Designing a nanobody against an SCP2 domain

How does a nanobody cover an oily surface while also satisfying the polar groups around it? This site, on an SCP2 domain-containing protein from Actinomycetota, mixes leucines, isoleucines and phenylalanines with acidic side chains and loop backbone, which lose hydrogen bonds to water when buried.

Target: MIEDILKQFKSNLTDKNIDLSSIYFEITDIDKTFNLDSCVQINSSIEDGKFLKFKISTENLLLIVKGKKHPEDLLFNEKVKISGDISILAP

Starting nanobody: QVQLVESGGGSVQPGESLRLSCQASGRPSSPLIMAWYRQAPGKQRELVARIYSDGSTEYGDSAWGRFTISRDNTRNTVYLQMTSLNVEDTAVYYCNGLWLSSVPGLLLSEYWGRGTQVTVSS

The predicted pose of the binder on its target:
């Protein structure tokens, strides 16, 4: 279920210059972490190196995918948390 | 909706200092990344300095050792303190901001200010 939601999220993205392999989603209601590029759960700690992680619930991630909520709104309302290396988003 | 408004530009003599300000408005959240770029006549736009929401900074080659970027999150304002200015620093300086997007299908939204002129001449 989460993998399919992430596949849809990834397919909806139009940002071309972001390294998706360095981006992870921690899904708070199931306490599992997924890589955005592969859309697959990781079984261990994020590997050494630069990464960026979004901490978000299944419900809120689904709302983004359905177009009912947007990342900025969720950040403002503290429904998503960002950690790691923000420079991954830099052009 | 988002507005980035630069101020503090002007004409100065070599060796003098200027402080540029950029105030961001129109979004409820703070930007993830704020930056200063510059473009001199006949040259490509280049990065001067970048500041991230965690406070870390990054400088372009042109700024090395002379310029300092800082931000005031309570005012949604970024600053560029420029010292030891020389004629090669003459350019239009642009404020740039990157936010998490409020547009479906985008992760980031990027905004540019209109720029402020800095002229260094004797």
């Amino acid at each position: 279920m989460i993998e399919d939601i992430l596949k849809q999220f990834k397919s909806n993205l139009t940002d071309k210059n972001i390294d998706l392999s360095s981006i992870y989603f921690e899904i708070t209601d199931i306490d599992k972490t997924f890589n955005l590029d592969s859309c697959v759960q990781i079984n261990s700690s994020i590997e050494d190196g630069k990464f960026l992680k979004f901490k978000i619930s299944t419900e809120n991630l689904l709302l983004i995918v359905k177009g009912k909520k947007h990342p900025e709104d969720l950040l403002f309302n503290e429904k998503v948390k960002i950690s790691g290396d923000i420079s991954i988003l830099a052009p | 909706q988002v507005q980035l408004v630069e101020s503090g530009g002007g004409s100065v003599q070599p060796g003098e200092s200027l402080r540029l300000s950029c105030q961001a408005s129109g979004r409820p959240s703070s930007p993830l990344i704020m930056a200063w770029y510059r473009q001199a006549p006949g040259k490509q736009r280049e990065l001067v300095a970048r500041i991230y929401s965690d406070g870390s900074t990054e400088y372009g080659d042109s700024a090395w050792g002379r310029f300092t970027i800082s931000r005031d999150n309570t005012r949604n304002t970024v600053y560029l303190q420029m010292t030891s200015l020389n004629v090669e620093d003459t350019a239009v300086y642009y404020c740039n901001g990157l936010w998490l997007s409020s547009v479906p299908g985008l992760l980031l939204s990027e905004y540019w200010g209109r720029g402020t002129q800095v002229t260094v001449s004797s």

Every effect described here is computed by evaluating the interface of a predicted structure, and none is measured. Numbering runs sequentially along each chain, without an antibody scheme. Mutations are always in the nanobody, and the residues they contact belong to the target. Each candidate is built from and compared with the reference, the best design so far.

Initially, the nanobody's CDR1 loop meets target E72, F76 and the I86–A90 stretch, which CDR2 also touches. CDR3 reaches from target T14 and D15 to P71, L75 and L89.

What does L100→F + L106→D do in CDR3?

Prediction: The candidate comes out about level, so the reference stays. F100 keeps target L75 and trades P71 for F54 and I82. D106 hydrogen-bonds to T14, which leucine only grazed. Nanobody S101 loses its backbone bond to E72, so gains and losses may cancel.

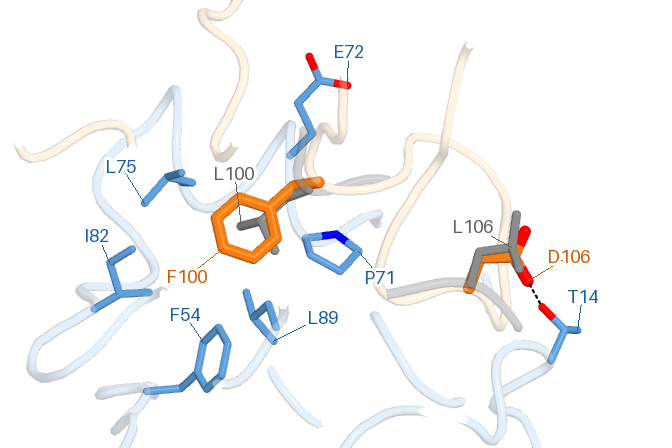
L100→F + L106→D near target T14, F54, L75 and I82, with old side chains gray, new ones orange and target residues blue. Throughout, dashed lines are the polar contacts of just the one model drawn; the description keeps to bonds found in a majority of the models.

How does P28→V + L100→Y fare?

Prediction: It comes out behind, with no reliable pose. In the reference, CDR1's P28 rests against target F76, and L100 against P71 and L75. Losing proline's rigidity or putting a hydroxyl among oily groups could be responsible.

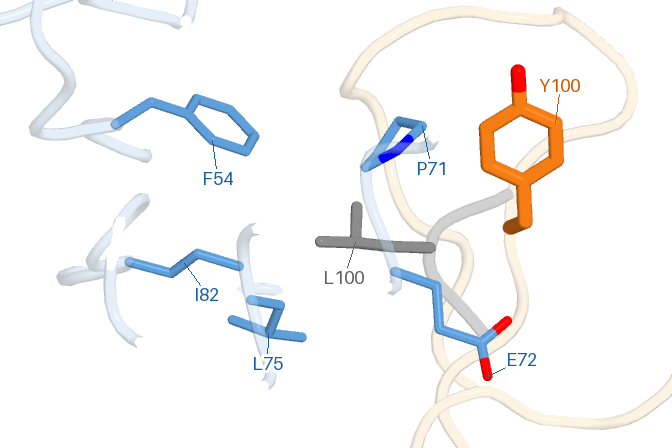
L100→Y near target F54, P71 and L75.

What about L106→P + L108→F in CDR3?

Prediction: This pair comes out far ahead and becomes the reference. F108 keeps the backbone bond to target D15 and the packing against I18 and L89, and adds F54. Nanobody L100 also reaches F54, L98 gains L89, and L107 shifts from I18 to P71. P106 hardly touches the target but may stiffen the loop. Fuller hydrophobic packing is a plausible reason, though neither mutation is tested alone.

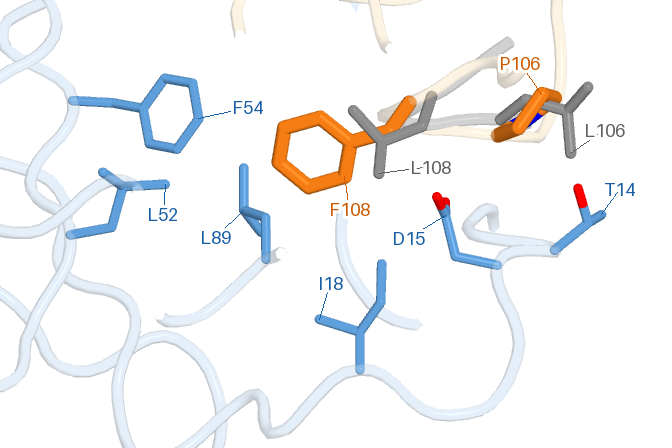
L106→P + L108→F near target D15, I18, F54 and L89.

What follows from S30→L + R50→D?

Prediction: The candidate falls far behind. CDR1 position 30 has no stable contact either way. In CDR2, arginine's long chain lies against target A90, which the short aspartate scarcely reaches. Nanobody Y52 loses A90 too, suggesting that this edge has loosened.

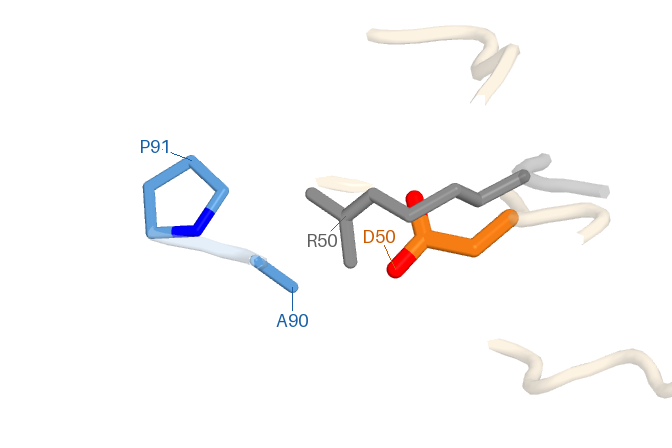
R50→D near target A90 and P91.

How does CDR3 take G105→Q + F108→W?

Prediction: It ends far behind, and the pose is uncertain. G105 pairs backbone to backbone with target T14, while F108 sits against I18, F54 and L89. Either added bulk could disturb this fit.

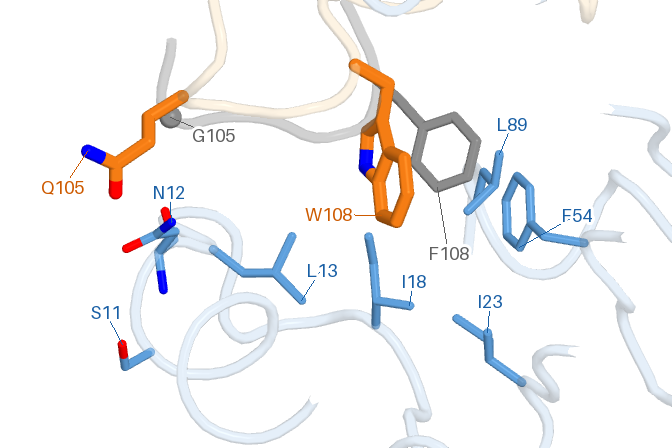
G105→Q + F108→W near target N12, I18, F54 and L89.

And L98→W + W99→F, earlier in that loop?

Prediction: These come out far behind, without a dependable pose. L98 touches target L89, whereas W99 only brushes E72. Exchanging these large side chains may reshape the base of CDR3.

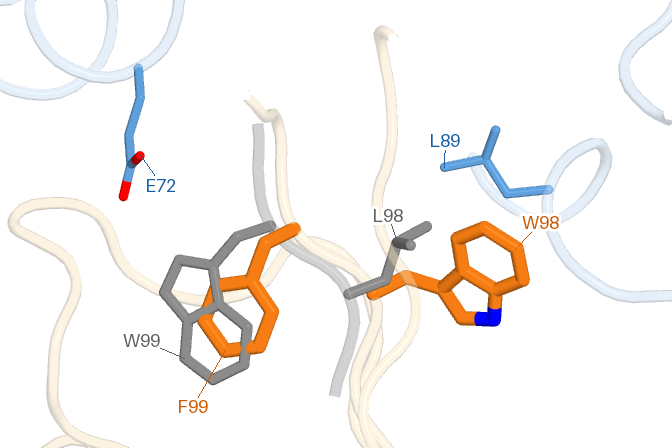
L98→W + W99→F near target E72 and L89.

Where does L98→K + P106→A land?

Prediction: Far behind. K98 replaces packing against target L89 with a hydrogen bond to its backbone, and A106 remains peripheral. The new bond may not repay the lost hydrophobic contact or the extra flexibility.

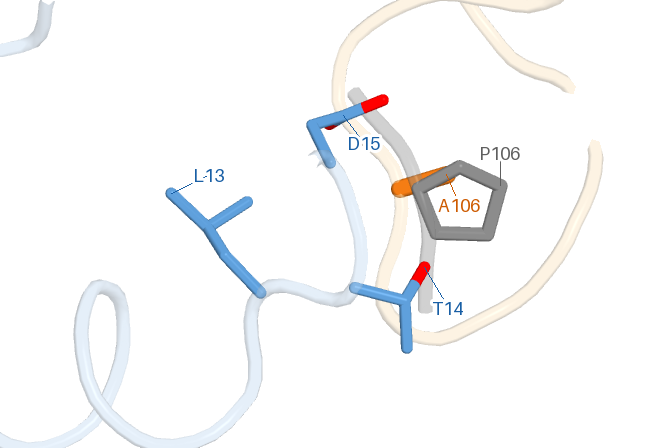
P106→A near target L13, T14 and D15.

What happens with P28→I + L100→T?

Prediction: The design drops far behind, with no trustworthy pose. Besides losing the proline against target F76, it gives up a leucine that now touches F54, P71, E72, L75 and I82. Threonine is probably too short and polar to replace it.

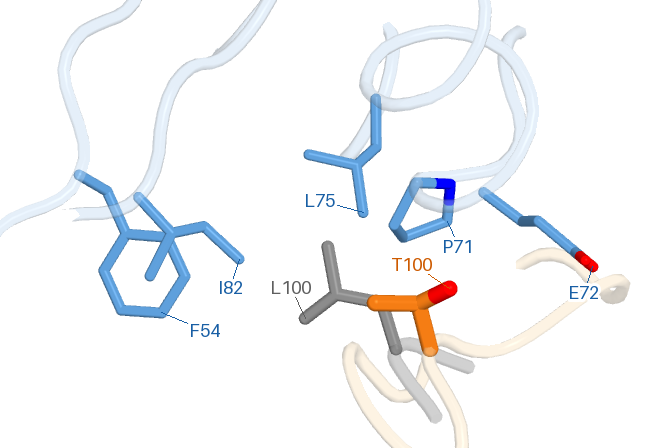
L100→T near target F54, P71, L75 and I82.

How does P106→E + L107→M compare?

Prediction: It comes out far behind. E106 makes little contact, while M107 adds target F9 and L13 to leucine's F54 and P71. However, nanobody positions 105, 107 and 108 lose their backbone bonds to T14 and D15, which the extra packing apparently cannot offset.

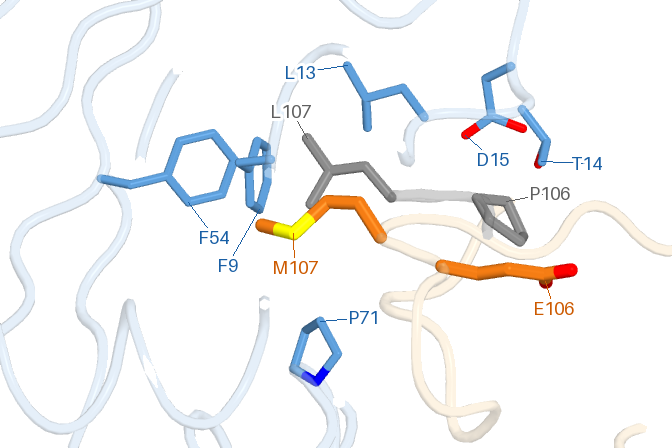
P106→E + L107→M near target F9, L13, T14 and D15.

What is the effect of P28→Y + R50→I?

Prediction: The reference stays far ahead, and the candidate's placement is unreliable. These mutations replace the residues against target F76 and A90. Every candidate replacing P28 has lost a clear pose, hinting that proline shapes CDR1, although each carries another mutation.

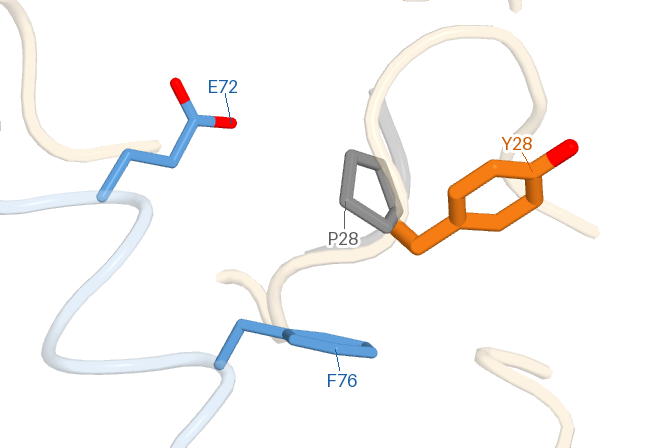
P28→Y near target E72 and F76.

What does S30→N + S101→E bring?

Prediction: A finish far behind. N30 stays out of steady contact. In CDR3, E101 loses serine's backbone bond to target E72 and only skims H70 and P71, while nanobody L100 loses E72 and I82. Repulsion between the glutamates may displace the loop.

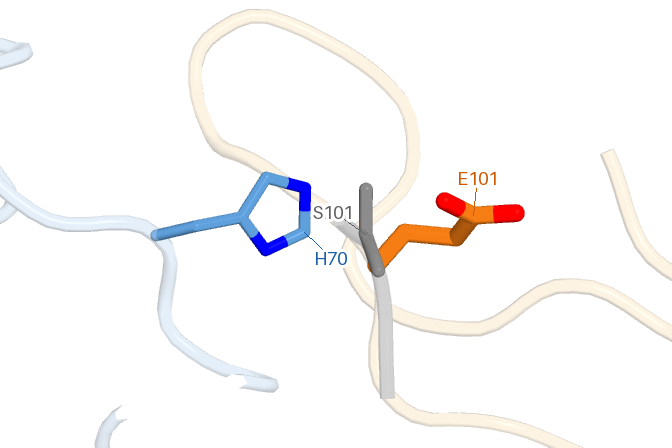
S101→E near target H70.

How about Y52→E + V103→A?

Prediction: This candidate trails far behind, its pose unresolved. CDR2's Y52 covers target I86, S87 and A90, whereas CDR3's V103 just grazes H70. Replacing a broad ring with a charge on that mostly nonpolar surface is the likelier cost.

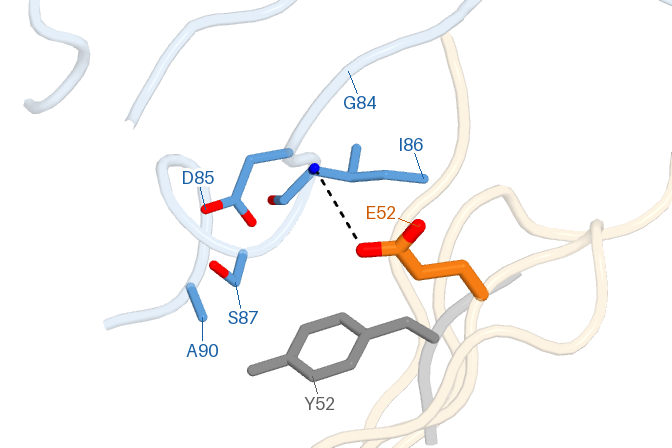
Y52→E near target I86, S87 and A90.

What results from R27→D + S101→M?

Prediction: The pair comes out far behind, with no convincing pose. Both original residues engage target E72, R27 in CDR1 through a salt bridge and S101 through its backbone. Aspartate could turn the attraction into repulsion.

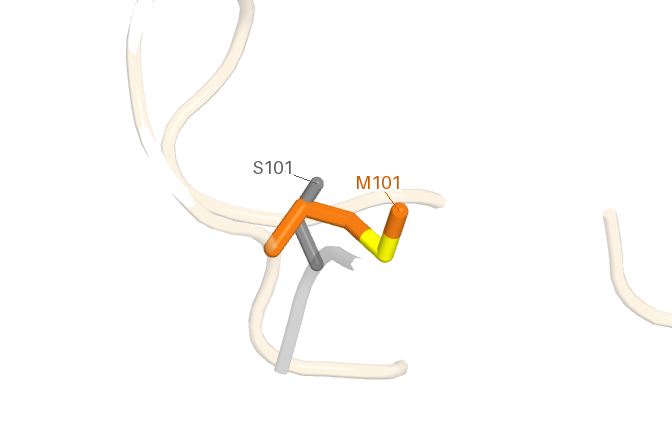
S101→M, with no target residue close enough to draw.

Where does G105→Q + P106→Y leave the design?

Prediction: Far behind the reference. Q105 retains the backbone bond to target T14, and Y106 lies against T14 and D15, which proline barely met. The contacts do not explain the drop; glycine and proline may suit the turn's geometry.

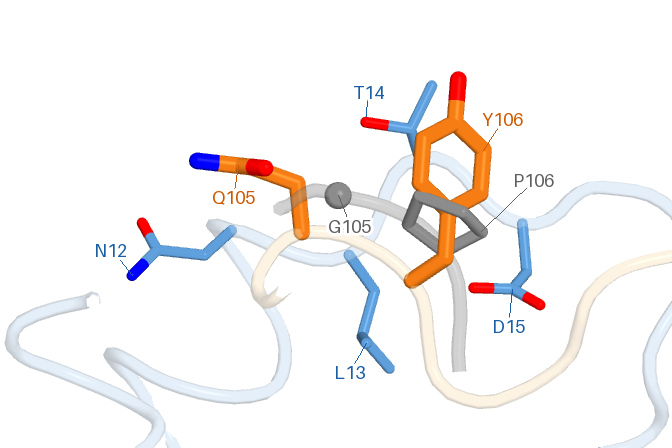
G105→Q + P106→Y near target N12, T14 and D15.

How does S101→E + G105→S perform?

Prediction: It comes out far behind and cannot be placed with confidence. Both positions make backbone bonds in the reference, to target E72 and T14 respectively, and new side chains may disturb that alignment.

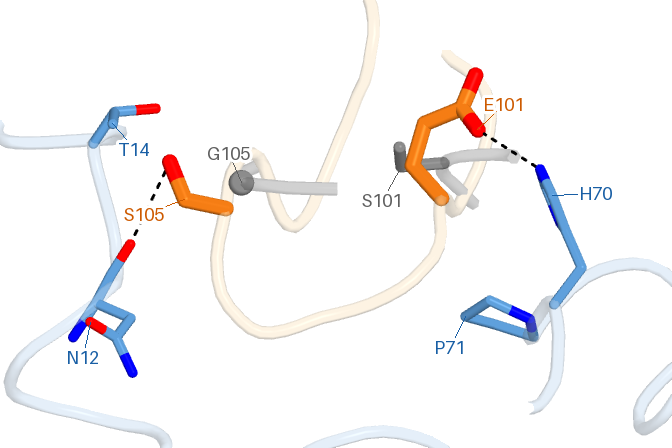
S101→E + G105→S near target N12, T14, H70 and P71.

What comes of Y52→D + V103→Y?

Prediction: The candidate lands far behind. Y103 greatly extends valine's reach, packing against target F9, N12, L13, I64 and P71 and adding hydrogen bonds. But D52 loses tyrosine's hold on I86, S87 and A90, and nanobody I33 and R50 also leave A90. That loss seems to outweigh the gain.

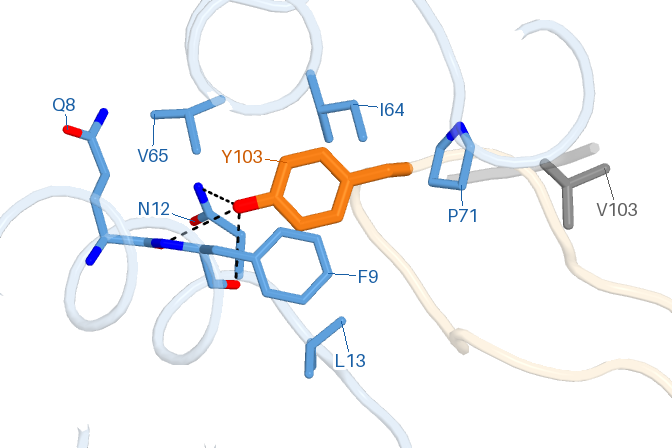
V103→Y near target F9, N12, L13 and I64, with the old nanobody laid onto the new pose.

What about S101→A + L107→S?

Prediction: This pair also falls far behind, lacking a credible pose. Alanine could in principle keep S101's backbone bond to target E72, but serine offers little to replace L107's hydrophobic contact with F54 and P71.

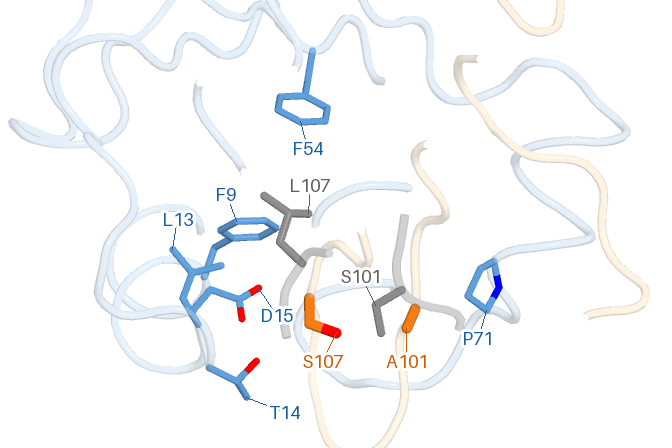
S101→A + L107→S near target D15, F54 and P71.

How does S30→F + F108→M turn out?

Prediction: It comes out far ahead and is carried forward as the reference. F30 has no stable target contact. M108 keeps L89 but gives up I18, F54 and the backbone bond to D15. Meanwhile, nanobody R27 moves its packing from E72 to H70, where it hydrogen-bonds, and L32 gains L75. The mutated residues' own contacts do not explain the gain; the loops may settle differently, and neither mutation can take sole credit.

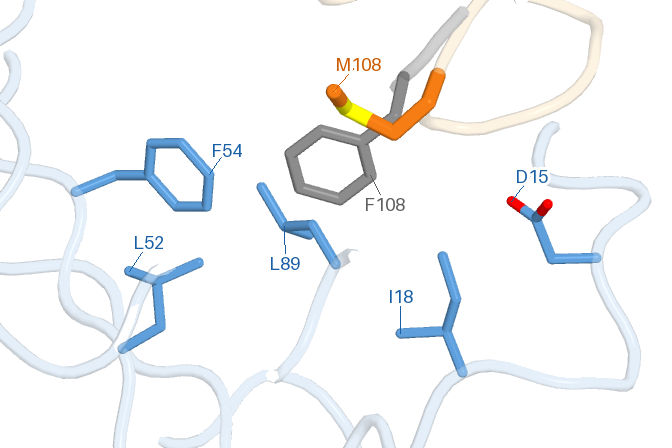
F108→M near target D15, I18, F54 and L89.

What does S53→N + L98→F change?

Prediction: The candidate comes out behind. CDR2's N53, like serine, only grazes target I86. F98 packs against P91, which leucine barely reached, but nanobody L32, R50 and D54 lose L75, A90 and I86 respectively. The larger ring may nudge these loops away.

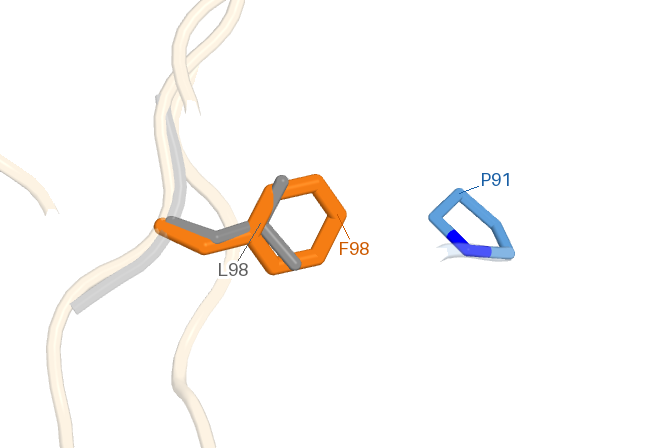
L98→F near target P91.

The best design overall carries S30→F + L106→P + L108→M. It comes out far ahead of the start in the prediction, with a confidently modelled interface.

Final nanobody: QVQLVESGGGSVQPGESLRLSCQASGRPSFPLIMAWYRQAPGKQRELVARIYSDGSTEYGDSAWGRFTISRDNTRNTVYLQMTSLNVEDTAVYYCNGLWLSSVPGPLMSEYWGRGTQVTVSS

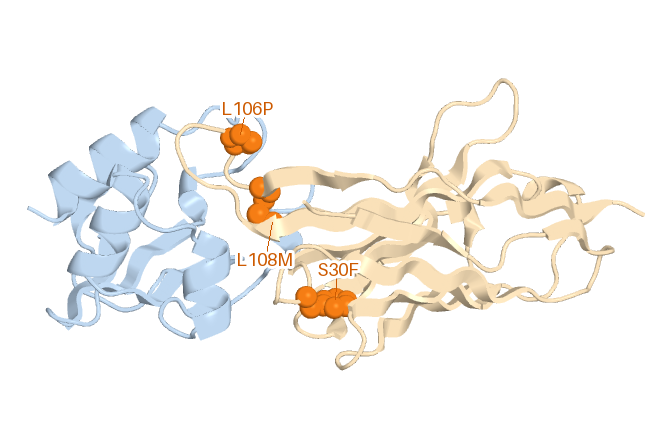
The final complex, with the target pale blue, the nanobody pale orange and side chains that differ from the start as orange spheres.

What does this target want? With mutations tested only in pairs, preferences at single positions remain inferences. The predictions favor hydrophobic CDR3 side chains: L100 against target F54 and P71 (phenylalanine appears tolerable), V103 against F9, I64 and V65, L107 against F9, L13, I18 and L89, and M108 against L89. They favor G105 and P106 in a turn whose backbone bonds to target N12, T14 and D15.

In the other loops, they favor an aromatic Y52, supported by I33 and R50, over the target's I86–A90 stretch, P28 against F76, and polar R27 and S29 beside H70 and E72. Position 30 accepts phenylalanine without steady contact. The predictions disfavor acids at nanobody positions 27, 50, 52 and 101, small polar residues at 100 and 107, replacing L98, and extra packing gained at the expense of the backbone bonds along the target's T14–D15 loop.